# Side-chain changes in an antibody Fv against ribosomal protein uL29

The target was bacterial large ribosomal subunit protein uL29.

Target sequence: MKVAEVRELGVEELERRVAETRRELFNLRFQHATGQLENTGQLREVKRNIARLLTVLNKKQRENA

Starting Fv, with heavy (H:) and light (L:) chains each numbered sequentially: VH: QVQLVQSGAEVKKPGASVKVSCKASGYTFTYHRINWMRQAPGQGLEWMGWIDPSNGDTKYADKFQGRVTFTLDTSISTAYMELSRLRSDDTAVYYCARLFIVYYYLDYWGQGTLVTVSS VL: DVVMTQSPLSLPVTLGQPASISCRSSQSLVDFDGFTFLHWYLQKPGQSPQLLIYKVSDRASGVPDRFSGSGSGTDFTLKISRVEAEDVGVYYCMQSDYTTSTFGQGTKLEIK

All structures and effects on binding were computed, so they are plausible estimates rather than measurements.

## Step 1: H:Asn55Gln

With H:Asn55Gln, the Fv was predicted to bind much like the starting design, which remained the reference. In CDR-H2, H:Asn55 only grazed target Arg23. The longer glutamine lay against that arginine and hydrogen-bonded to it, and H:Asp57 gained a salt bridge to it. These polar contacts may have only repaid the cost of displacing water.

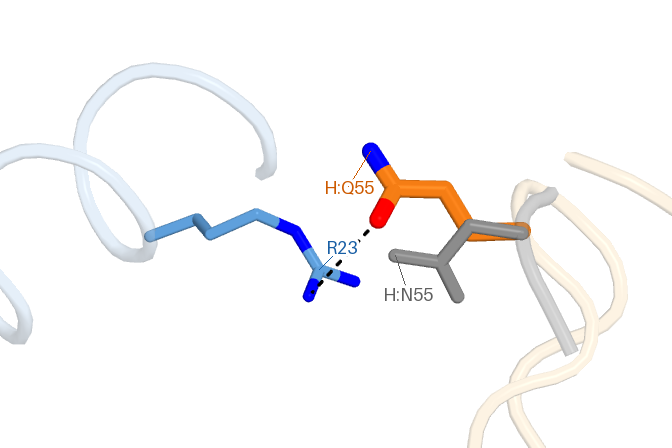
H:Asn55Gln beside target Arg23, with the old side chain gray, the new one orange and the target residue blue. In every panel, a dashed line is a polar contact in that particular model; only those that persist from model to model count as bonds in the text.

## Step 2: H:Tyr104Arg

H:Tyr104Arg was a large predicted setback. The CDR-H3 tyrosine had rested against target Arg22, whereas the variant could not be placed reliably on the target. Removing the ring and bringing a positive charge near another arginine probably both contributed.

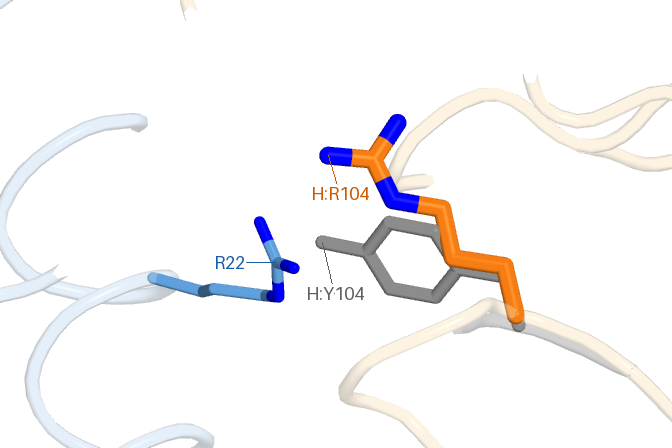
H:Tyr104Arg near target Arg22, with the variant overlaid on the reference pose.

## Step 3: L:Phe37Tyr

L:Phe37Tyr was a winner for predicted binding and became the reference. The CDR-L1 phenylalanine had scarcely reached target Arg22, but the added hydroxyl formed a hydrogen bond to it. H:Tyr104 and the backbone of H:Ile101 also gained hydrogen bonds to that arginine, and L:Lys55 gained one to target Asn58, while H:Tyr31 lost contact with target Glu12. The hydroxyl appeared to help organize a polar pocket around the arginine.

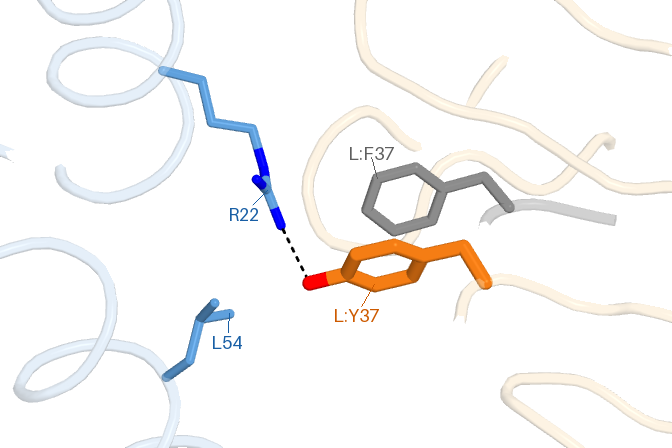
L:Phe37Tyr with target Arg22 and Leu54.

## Step 4: H:Phe100Tyr and L:Tyr98Leu

Together, H:Phe100Tyr and L:Tyr98Leu were predicted to leave binding unchanged and were not kept. H:Tyr100 preserved the contact with target Glu15 and added hydrogen bonds to it and to target Gln61. In CDR-L3, the tyrosine had covered target Arg22, Arg23 and Phe26, of which leucine reached only Phe26.

The pose shifted, bringing H:Thr28 and H:Tyr31 onto target Glu12. It lost the hydrogen bonds of H:Tyr104 and L:Lys55, and the contact of L:Phe32 with target Lys47. Gains and losses plausibly cancelled.

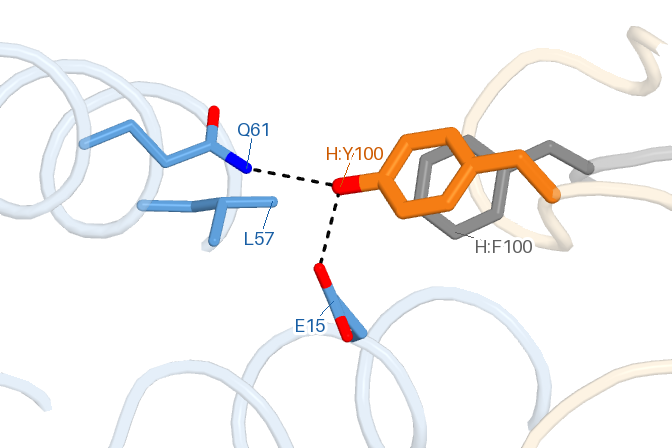
H:Phe100Tyr with target Glu15, Leu57 and Gln61.

## Step 5: H:Tyr103Thr and L:Tyr37Glu

As modelled, H:Tyr103Thr with L:Tyr37Glu strongly disfavored complex formation, and no dependable pose emerged. H:Tyr103 had lain against target Leu54 and hydrogen-bonded to target Gln61, while L:Tyr37 had bonded to target Arg22. Glutamate could in principle pair with arginine, but both replacements sacrificed reach and aromatic surface. Their separate effects were not resolved.

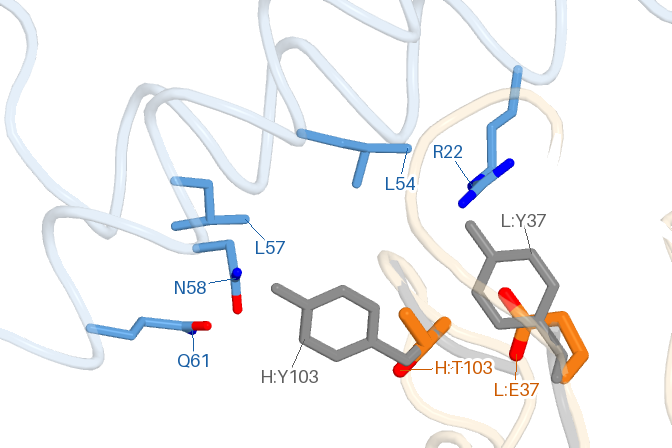
H:Tyr103Thr and L:Tyr37Glu overlaid on the reference pose, with target Arg22, Leu54, Leu57, Asn58 and Gln61.

## Step 6: H:Phe100Leu

The H:Phe100Leu variant showed unchanged predicted binding and was set aside. Phenylalanine had leaned on target Glu15, which leucine merely brushed. This suggested that the ring's contact with the acidic side chain contributed little.

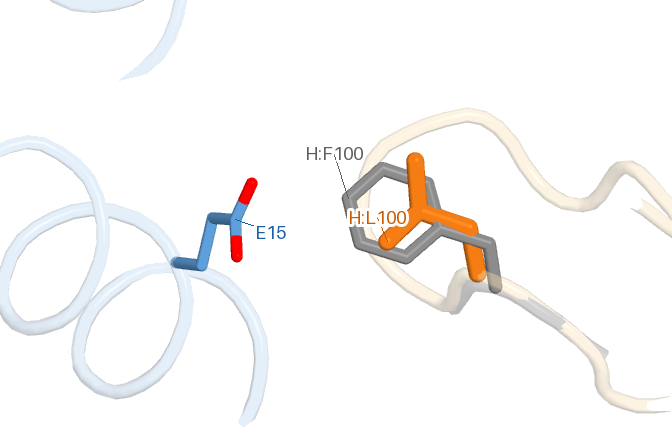
H:Phe100Leu beside target Glu15.

## Step 7: L:Tyr37Ile

With L:Tyr37Ile, the Fv was predicted to bind far more loosely. Isoleucine lost the hydrogen bond to target Arg22 and made no lasting contact of its own. L:Lys55 also lost its bond to target Asn58, L:Phe32 traded target Lys47 for Leu25 and Phe26, and H:Tyr31 regained target Glu12. The site seemed to favor a ring long enough to approach the arginine, ideally tipped with a hydroxyl.

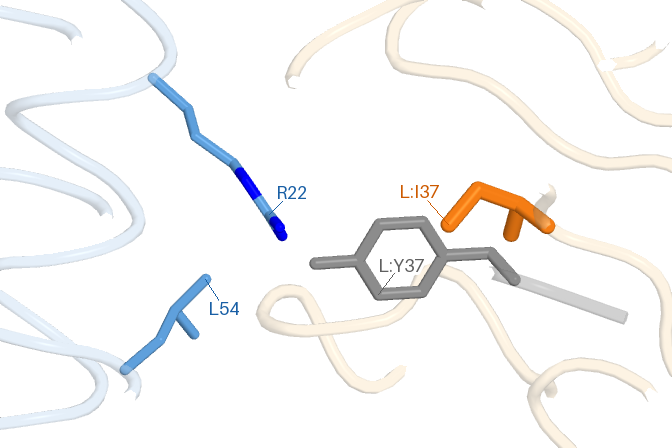
L:Tyr37Ile with target Arg22 and Leu54.

## Step 8: H:Ile101Leu

H:Ile101Leu was a predicted improvement and joined L:Phe37Tyr in the reference. Like isoleucine, this CDR-H3 leucine touched target Ala19 and hydrogen-bonded through its backbone to target Arg22, but it also reached target Arg23. L:Phe32 gained contacts with target Leu25 and Ile50, and L:Asp33 with target Ala51. Moving the side-chain branch outward probably allowed a closer fit against the helix.

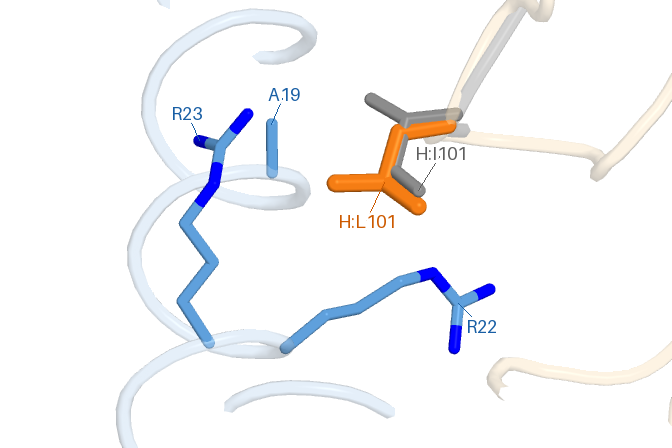
H:Ile101Leu with target Ala19, Arg22 and Arg23.

## Step 9: H:Tyr104Trp and L:Asp33Trp

The pair H:Tyr104Trp and L:Asp33Trp lost heavily in predicted binding and gave no trustworthy pose. H:Tyr104 had offered target Arg22 a ring and a hydrogen bond. In CDR-L1, L:Asp33 had formed a salt bridge with the same arginine and touched target Ala51 and Leu54. Crowding by the tryptophans or loss of the negative charge could explain the result, but neither change was isolated.

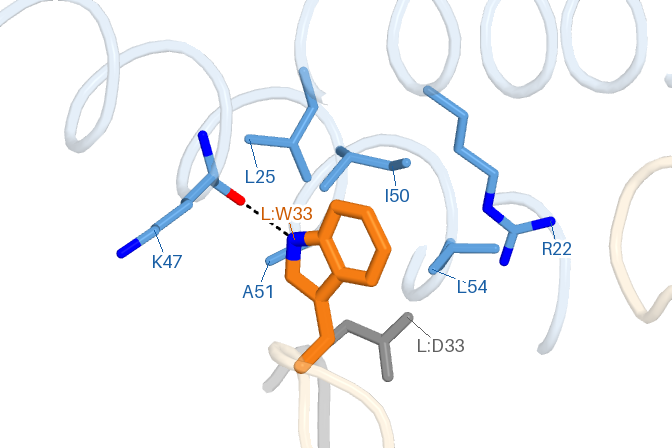
L:Asp33Trp with target Arg22, Leu25, Lys47, Ile50, Ala51 and Leu54.

## Step 10: L:Tyr98Thr

L:Tyr98Thr was computed to leave binding about the same and was not retained. Threonine gave up the tyrosine's contacts with target Arg22, Arg23 and Phe26 and touched target Arg29 instead. The heavy chain may have compensated: H:Trp50 met target Phe26, while target Arg23 gained packing from H:Asp52 and a backbone hydrogen bond from H:Tyr31.

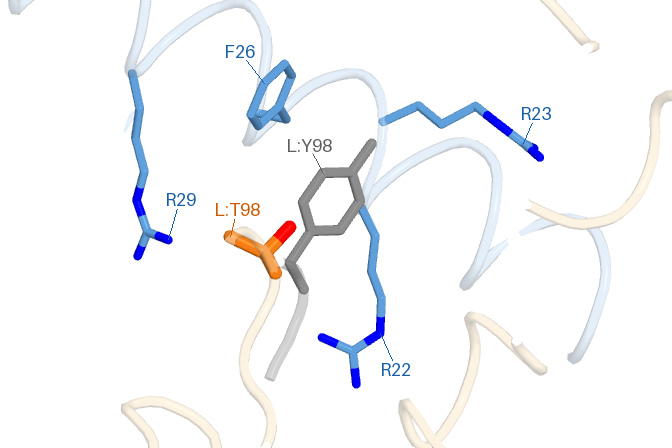
L:Tyr98Thr with target Arg22, Arg23, Phe26 and Arg29.

## Step 11: L:Phe32Thr

L:Phe32Thr was predicted to disfavor complex formation strongly. The CDR-L1 phenylalanine had nestled among target Leu25, Lys47 and Ile50. In a shifted pose, threonine instead touched and hydrogen-bonded to target His32. H:Tyr103 lost its packing against target Leu54 and Gln61, and L:Asp33 left target Ala51. The ring thus appeared to be a hydrophobic anchor that a small polar group could not replace.

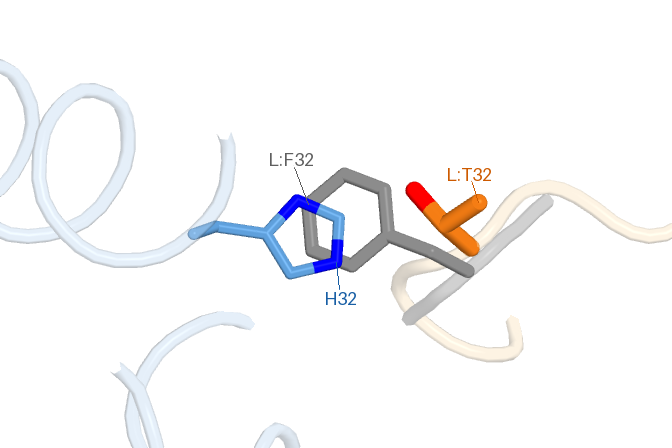
L:Phe32Thr beside target His32, with the earlier binder overlaid on the new pose.

## Step 12: H:Arg33Pro and L:Tyr98Gln

The variant carrying H:Arg33Pro and L:Tyr98Gln showed better predicted binding and became the reference. In CDR-H1, the arginine had made no consistent contact, and proline only skimmed target Arg23. L:Gln98 kept the contact with target Phe26 and exchanged the tyrosine's other packing for hydrogen bonds to the backbone of target Arg22 and Phe26. H:Trp50 and H:Asp57 closed onto target Phe26, and H:Tyr31 gained a backbone hydrogen bond to target Arg23.

The glutamine's bonds may have helped, as may the removal of a positive charge near target Arg23. Neither change was tested alone, so the credit belonged to the pair.

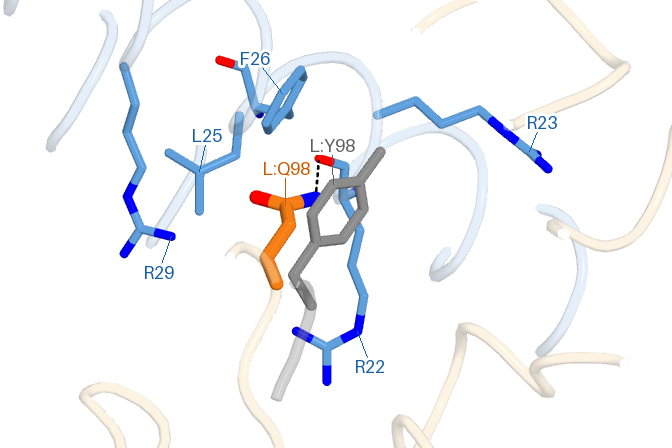
L:Tyr98Gln with target Arg22, Arg23, Leu25, Phe26 and Arg29.

## Step 13: H:Trp50Phe

With H:Trp50Phe, the Fv was expected to bind about as tightly as the reference, and tryptophan stayed. Both side chains sat against target Phe26 from CDR-H2, so the smaller ring apparently sufficed for this aromatic contact.

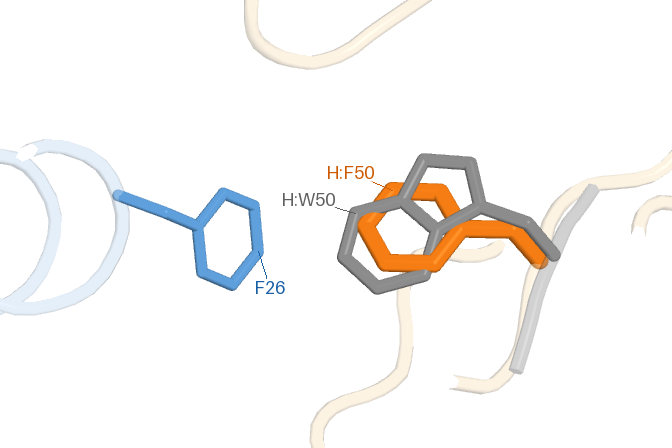
H:Trp50Phe beside target Phe26.

## Step 14: H:Leu101Ile

The reversion H:Leu101Ile was a neutral change in the prediction, and leucine was kept. Both residues now contacted target Ala19, Arg22 and Arg23 and made the backbone hydrogen bond to target Arg22. Isoleucine had not reached target Arg23 before step 8, so leucine's earlier advantage seemed to depend on the surrounding residues.

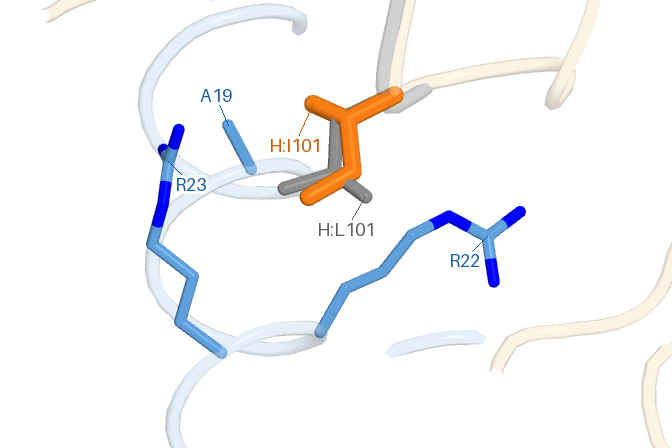
H:Leu101Ile with target Ala19, Arg22 and Arg23.

## Step 15: H:Phe100Ile and H:Leu101Ser

H:Phe100Ile with H:Leu101Ser lost by a wide margin in predicted binding. H:Ile100 no longer held contact with target Glu15. H:Ser101 kept the backbone hydrogen bond but lost the packing against target Ala19, Arg22 and Arg23. Since H:Leu100 had been tolerated, serine was the likelier cause, although a penalty from the β-branched isoleucine could not be excluded.

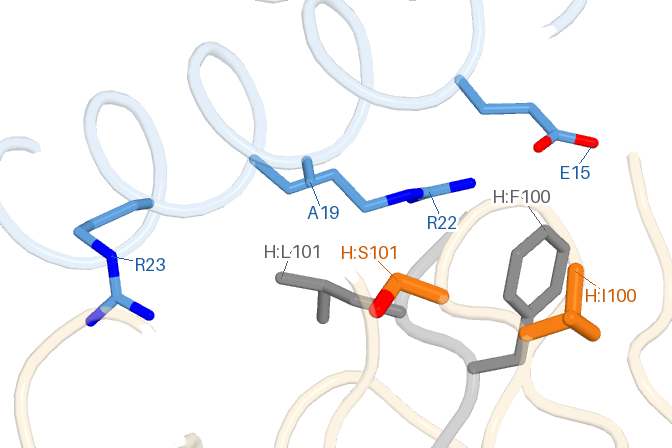
H:Leu101Ser and H:Phe100Ile with target Glu15, Ala19, Arg22 and Arg23.

## Final design: H:Arg33Pro, H:Ile101Leu, L:Phe37Tyr and L:Tyr98Gln

The reference from step 12 was the best design overall. It was predicted to bind far better than the starting Fv, with a confidently modelled interface.

Final sequence: VH: QVQLVQSGAEVKKPGASVKVSCKASGYTFTYHPINWMRQAPGQGLEWMGWIDPSNGDTKYADKFQGRVTFTLDTSISTAYMELSRLRSDDTAVYYCARLFLVYYYLDYWGQGTLVTVSS VL: DVVMTQSPLSLPVTLGQPASISCRSSQSLVDFDGFTYLHWYLQKPGQSPQLLIYKVSDRASGVPDRFSGSGSGTDFTLKISRVEAEDVGVYYCMQSDQTTSTFGQGTKLEIK

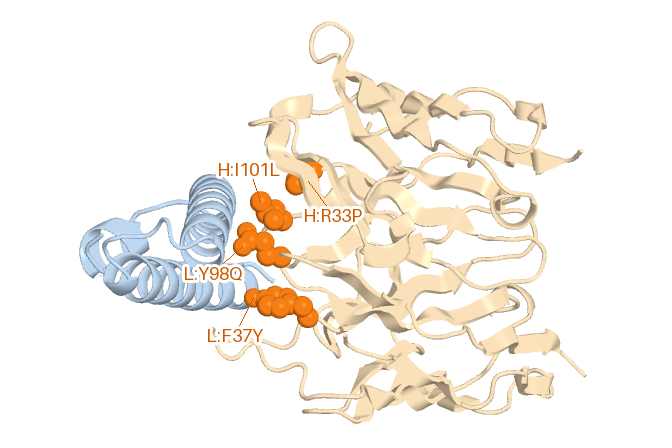
The final complex, with the target pale blue, the binder pale orange and side chains that differ from the start as orange spheres.

## What the predictions favored

The predictions favored enclosing target Arg22 with a negative charge at L:Asp33, tyrosines at L:Tyr37 and H:Tyr104, and backbone hydrogen bonds from H:Leu101 and H:Val102. Around this center they favored nonpolar packing on the helices: an aromatic L:Phe32 against target Leu25 and Ile50, and leucine or isoleucine at H:101 against target Ala19 and Arg23. H:Tyr103 and L:Phe35 covered target Leu54, and H:Asp52 paired with target Arg23, although their individual contributions were not isolated.

H:Pro33 and L:Gln98 were favored as a pair. Other choices were more open, with either tryptophan or phenylalanine serving at H:50 and leucine tolerated at H:100. Extra hydrogen bonds at H:55 or H:100 came with no net gain. The predictions argued against positive charge or oversized side chains beside target Arg22, against losing the ring at L:37, and against small polar residues in place of the hydrophobic anchors.